Engineer: A tryptophan, next to a tyrosine on a strand, marks the site on our target, a Streptomyces PqqD family chaperone of lasso peptide biosynthesis.

Target sequence: MTVKLRGHVSLAPTEDGVALLDEDSGDYWALNPTGAVVLRTLLDGGTPGEATRQIAQEYSVDAGTAQHDVEELVAALRRARLIETTPGGPQGDDPR

Starting minibinder: MKKAKSLLLQMEVIIGGKIYRGSIPVPNKMLDDILEALKEISEKINPLVSSKNKHTPYLVRIFFDEDKEELIDVFELIKEKEKQ

Co-folded model of the target and the binder:
């Protein structure tokens, strides 16, 4: 799975996370620090599994909770039309 | 007291499948005020959800809506004016 920002979305860091501007709708979106880590990992070419492990380690939460939270955030970002996902990319999130 | 309308930033915090809503009025048509409001929203969201959610990722939607004429209070949410 490959994740990219949509073409009309601009990203700006904030003190506690990241802001996204949707230049088509005029909506602003913000992520808290944990959400910024997830989004940054995915935009850098990482998988949801890598984001899950990073969140679980960095914030001392169990992997199951982190996986659910990452999945919920990705779904929210996609529903908001802030990201595009491409399933035909790398192996996806099968950790093996 | 309906002289000027303000930009109303609506905010929706989406966390764990729940949505929390609030509004922050900002001065009209000032881009710098919008950037300042985003910074201030980040700080205010942390207290609203911090009891359980420091480690949980959340997404905040911030969008403009037409304000009904809360013009007198538009500056109270901006920290430089709320103490005046």
């Amino acid at each position: 799975m490959t994740v990219k920002l949509r073409g009309h979305v601009s990203l700006a860091p904030t003190e506690d996370g990241v802001a996204l501007l949707d230049e088509d709708s005029g909506d602003y979106w913000a992520l808290n620090p944990t959400g910024a880590v997830v989004l940054r990992t995915l935009l850098d070419g990482g998988t949801p599994g890598e984001a899950t492990r990073q969140i679980a380690q960095e914030y001392s939460v169990d992997a199951g909770t982190a996986q659910h939270d990452v999945e919920e955030l990705v779904a929210a970002l996609r529903r908001a039309r802030l990201i595009e996902t491409t399933p035909g990319g790398p192996q996806g999130d099968d950790p093996r | 007291m309906k002289k000027a309308k303000s930009l109303l930033l609506q905010m929706e915090v989406i966390i764990g499948g729940k949505i929390y809503r609030g509004s922050i009025p900002v001065p009209n048509k000032m881009l710098d005020d919008i950037l300042e409001a985003l910074k201030e929203i980040s700080e205010k969201i942390n207290p609203l959800v911090s009891s359980k959610n420091k480690h949980t990722p959340y997404l905040v939607r911030i969008f403009f809506d037409e304000d009904k004429e809360e013009l007198i209070d538009v500056f109270e949410l901006i920290k430089e004016k709320e103490k005046q």

Analyst: Every structure and effect on binding here is a computed judgement of a predicted interface, not a measurement. The binder's third strand pairs with target Y28 and A30, and the loop before it hydrogen-bonds to target N32 and T34.

Engineer: The first design makes L59I, I62F and E82L. On that strand, L59 touches target W29, L31, A76, L77 and L82, and I62 lies against target Y28. E82, in the binder's second helix, has no lasting partner.

Analyst: Predicted affinity increases, making this the incumbent, the design to build on. I59 meets target W29, L31 and L73, F62 keeps target Y28, and binder L82 reaches target L21. Added hydrophobic contact may help, but no replacement is isolated.

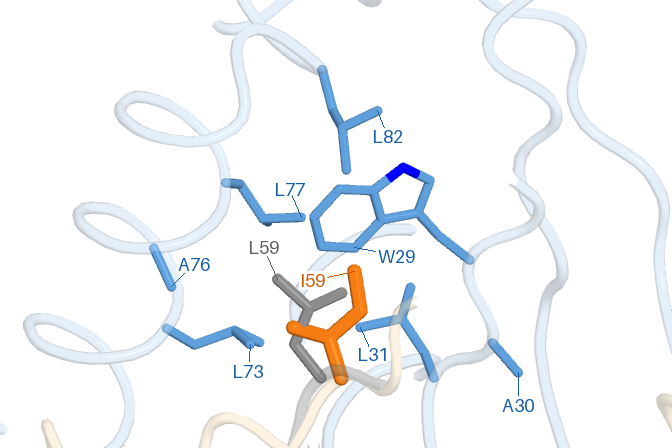
L59I beside target W29, L31 and L73, with the old side chain gray, the new one orange and target residues blue. Here and below, any dashes link polar atoms that lie close in one sampled model; some don't hold up in repeat predictions, and the text doesn't count them.

Engineer: What about E43Q, V60P and L82M? First-helix E43 sits near the target's like-charged E15 and D16, V60 pairs with target A30, and binder L82 touches target L21.

Analyst: The design ranks far lower, with no reliable placement. Proline lacks a backbone NH and probably disrupts strand pairing, though the other replacements may contribute.

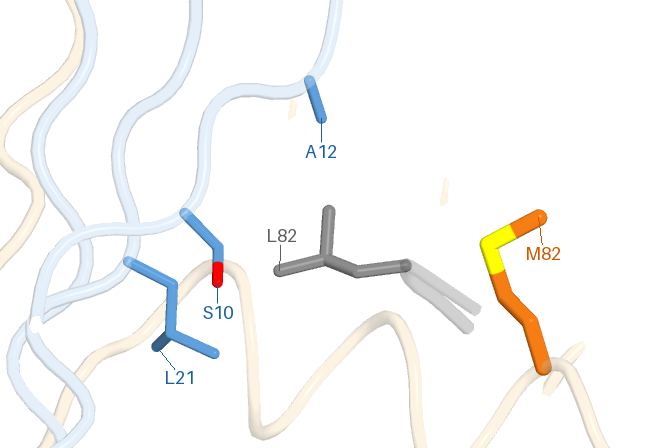
L82M with target S10, A12 and L21.

Engineer: And H55V, R61M and L82F? Loop residue H55 touches target Y59 and V61. R61 lies against target W29 and forms a salt bridge with target D27, while binder L82 meets target L21.

Analyst: Together they are predicted to impair binding severely, leaving no dependable pose. Losing the salt bridge is one plausible cause.

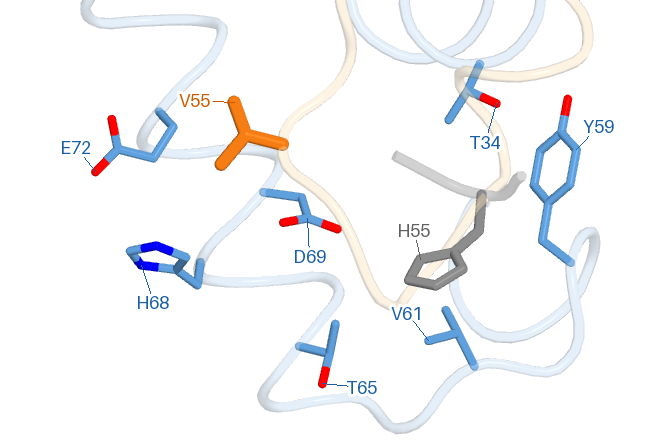
H55V with target Y59, V61 and T65.

Engineer: Take V60K alone, where valine's backbone bonds to target A30.

Analyst: Predicted affinity decreases sharply, and the binder's position becomes uncertain. Lysine can make the same backbone bonds, so its charge or weaker preference for strands may be responsible.

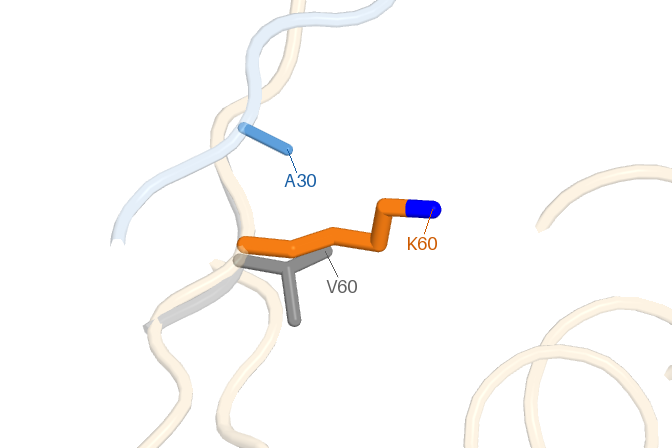
V60K with target A30.

Engineer: Next are K39G, I59L and R61F. First-helix K39 has no regular contact, I59 touches target W29, L31 and L73, and R61 engages target D27 and W29.

Analyst: This ranks far below the incumbent, without a trustworthy pose. Leucine already serves in the starting design, so I suspect the lost charge at 61 or a helix loosened by glycine.

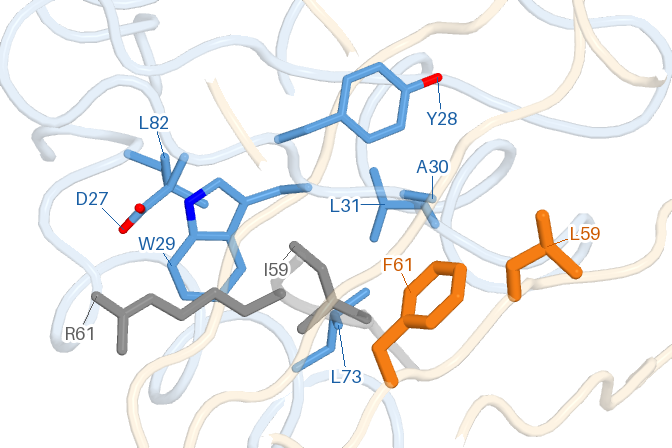
I59L and R61F with target D27, W29 and L31.

Engineer: How do V60P, R61D and F63V fare? V60 pairs with target A30, R61 bridges to target D27, and F63 grazes that aspartate.

Analyst: The modelled interaction gets much weaker, and no convincing complex emerges. Proline could spoil the pairing, and aspartate could repel target D27.

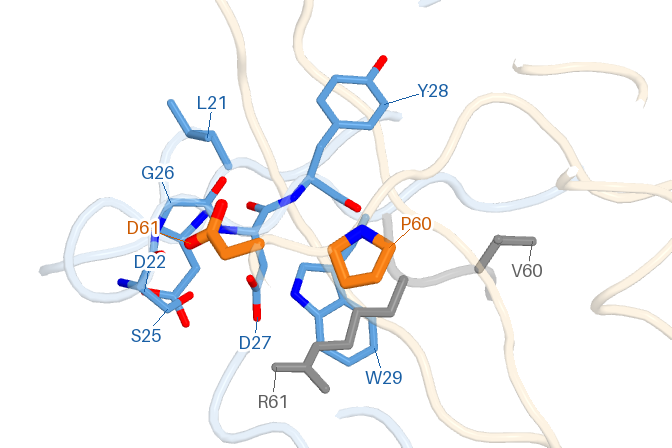
R61D and V60P with target D27, Y28 and W29.

Engineer: What does I72K do? This second-helix isoleucine has no consistent target contact.

Analyst: Predicted affinity is essentially unchanged, and the incumbent stays. Lysine finds no partner either, which probably explains the tolerance.

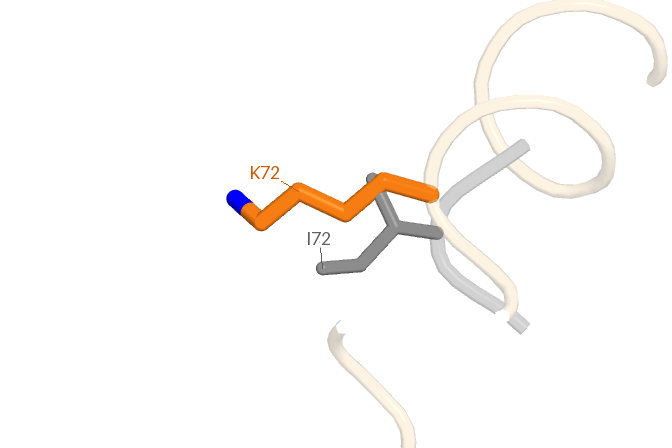
I72K, with no target residue near enough to draw.

Engineer: Consider L38Y, K39Y and R61M. First-helix L38 rests on target Y28, K39 has no stable partner, and R61 holds target D27 and W29.

Analyst: A large decrease in predicted affinity follows, with no credible placement. The charge at 61 is missing again, although tyrosine at 38 might also crowd the interface.

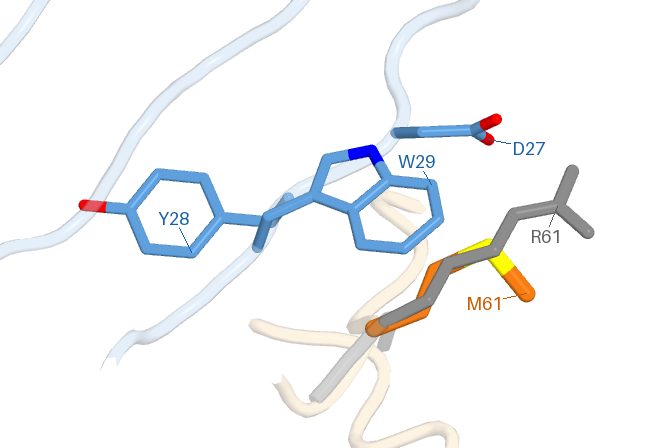
R61M with target D27, Y28 and W29.

Engineer: Now R61K, E76K and K79I. R61 contacts target D27 and W29. In the second helix, E76 has no lasting contact, and K79 brushes target L21 and E23.

Analyst: The design ranks higher and becomes the incumbent. K61 preserves the salt bridge, K76 reaches target L21 and E23, and I79 nestles among target A12, A19, L21 and Y28. Neighbouring contacts shift: binder I72 gains target G26, while binder L82 leaves target L21. The helix seems to cover this hydrophobic patch better, though the credit can't be divided.

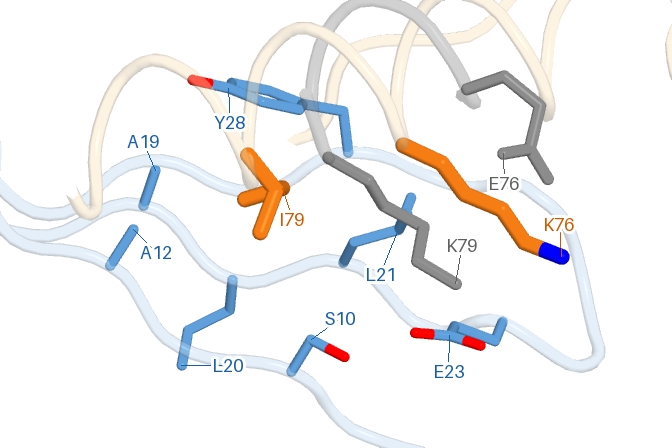
K79I and E76K with target A12, A19, L21, E23 and Y28.

Engineer: What of F62I, I72Q and L82M? F62 lies on target Y28, I72 on target E23 and G26, and binder L82 on target A12 and T14.

Analyst: The modelled interaction gets weaker. I62 retains its pairing and packing, but Q72 loses its partners and M82 keeps only target T14. Reduced helix packing is a possible reason.

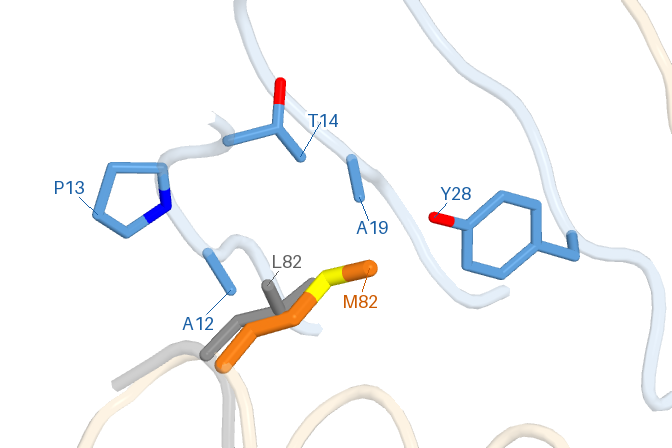
L82M with target A12 and T14.

Engineer: Then N46S, I59V and I78L? First-helix N46 skims target D16, N32 and P33. I59 touches target W29, L31 and L73, and second-helix I78 touches target Y28.

Analyst: These are predicted to impair binding. V59 and L78 keep the same partners, S46 has none, and binder L82 loses target A12. Valine may fill its pocket less fully, but that isn't isolated.

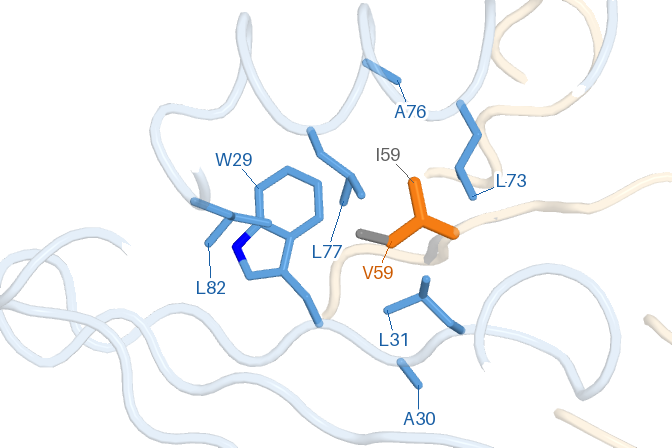
I59V with target W29, L31 and L73.

Engineer: Take V60I alone, at the position paired with target A30.

Analyst: It is predicted to improve binding and is carried forward. The backbone bond persists and binder L82 loses target A12, so the contacts don't explain the gain. Unlike lysine or proline, isoleucine shares valine's strand-friendly branching.

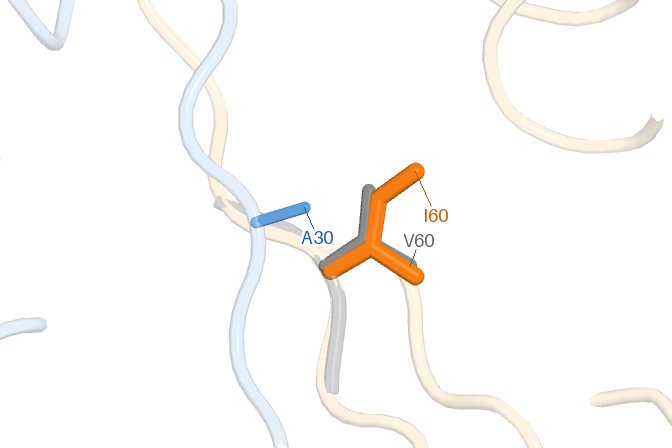
V60I with target A30.

Engineer: How about I24V, H55Y and K61R? Second-strand I24 has no regular partner, H55 touches target Y59 and V61, and K61 engages target D27 and W29.

Analyst: The design ranks about level, so the incumbent stands. V24 stays unengaged, Y55 adds a backbone hydrogen bond with target T34, and R61 keeps the bridge. Either positive side chain appears workable.

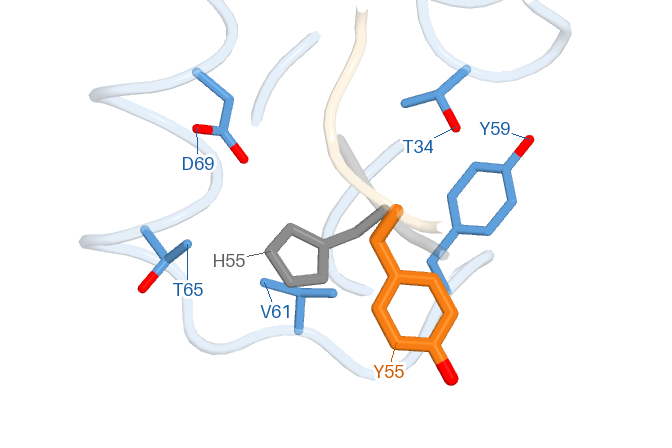
H55Y with target T34, Y59 and V61.

Engineer: And H55Y, T56I and I72K? H55 meets target Y59 and V61, neighbouring T56 has a backbone bond with target N32, and I72 touches target E23 and G26.

Analyst: Predicted affinity decreases. Y55 and I56 both gain contact with target D69, but K72 keeps only target G26, binder F75 loses target L21, and binder K76 loses target E23. Those helix losses may outweigh the extra loop contacts.

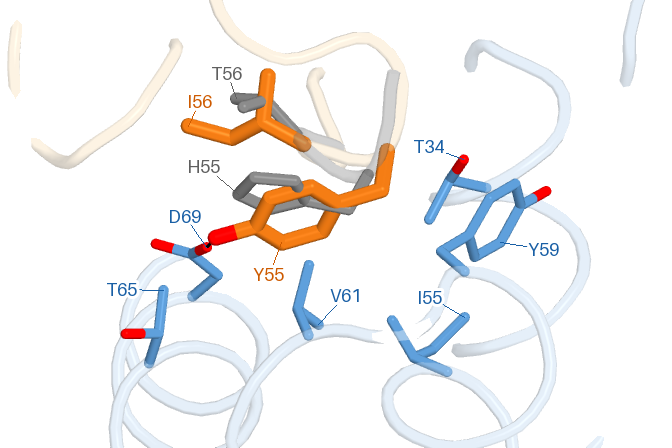
H55Y and T56I with target T34, Y59 and D69.

Engineer: What does I72K do by itself, now that isoleucine touches target E23 and G26?

Analyst: It ranks lower, with the same helix losses. The earlier tolerance suggests that this position matters only once it lies against the target.

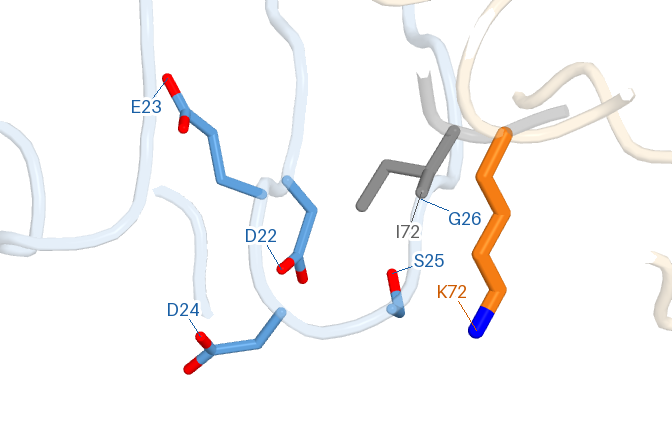
I72K with target E23 and G26.

Engineer: And H55Y by itself, replacing the histidine against target Y59 and V61?

Analyst: The modelled interaction gets weaker. Tyrosine keeps both partners and adds target T34 and T65, so the contacts offer no explanation. The accompanying replacements may have offset its cost in the level-ranking design.

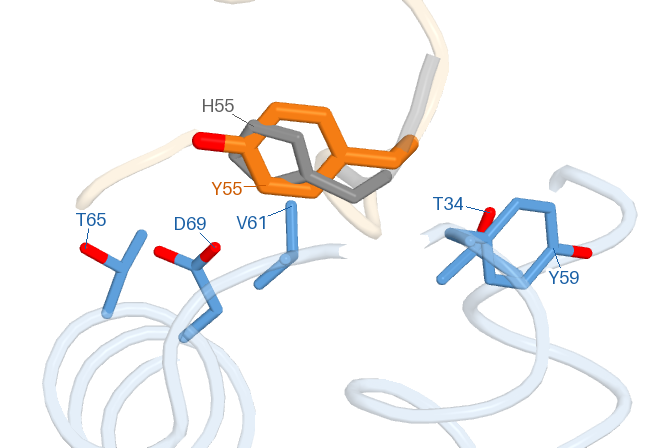
H55Y with target T34, Y59, V61 and T65.

Engineer: What about F62V, where phenylalanine pairs with and rests on target Y28?

Analyst: Valine is predicted to impair binding. It keeps both interactions, though binder I14 loses target W29. A ring probably covers the tyrosine better, which also fits the design containing F62I.

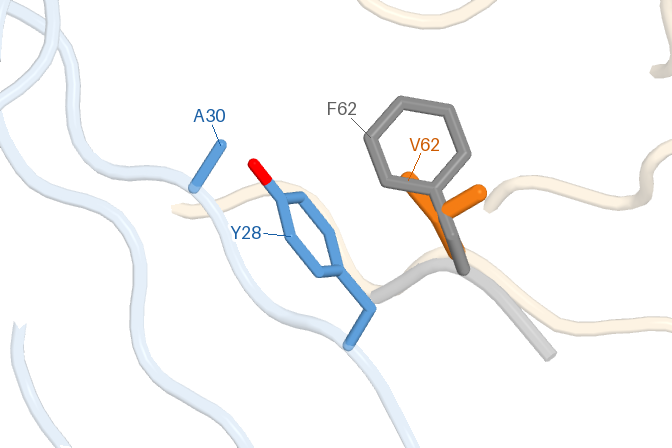
F62V with target Y28 and A30.

Engineer: Which design comes out best overall?

Analyst: The one carrying L59I, V60I, R61K, I62F, E76K, K79I and E82L. It ranks far higher than the start, and its interface is confidently predicted.

Its sequence: MKKAKSLLLQMEVIIGGKIYRGSIPVPNKMLDDILEALKEISEKINPLVSSKNKHTPYIIKFFFDEDKEELIDVFKLIIEKLKQ

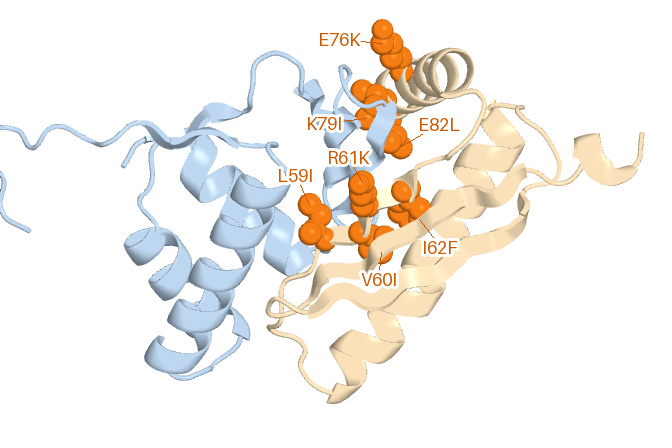
The whole final complex, with the target pale blue, the binder pale orange and side chains that differ from the start as orange spheres.

Engineer: So what does this target want from a binder?

Analyst: The predictions favor a strand paired with target Y28 and A30. It carries isoleucine at 59 against target W29 and L31, isoleucine at 60, lysine or arginine at 61 for target D27, and phenylalanine at 62 over target Y28. Alongside, they favor a helix whose hydrophobic I72, F75 and I79, together with K76, cover the target surface around A12, L21, E23 and G26. In the binder's loop, histidine at 55 is preferred to tyrosine.

They argue against lysine at 60, valine at 62, and lysine at 72 once that position meets the target. Proline at 60 and loss of the positive charge at 61 also look worth avoiding, although both appear only alongside other replacements.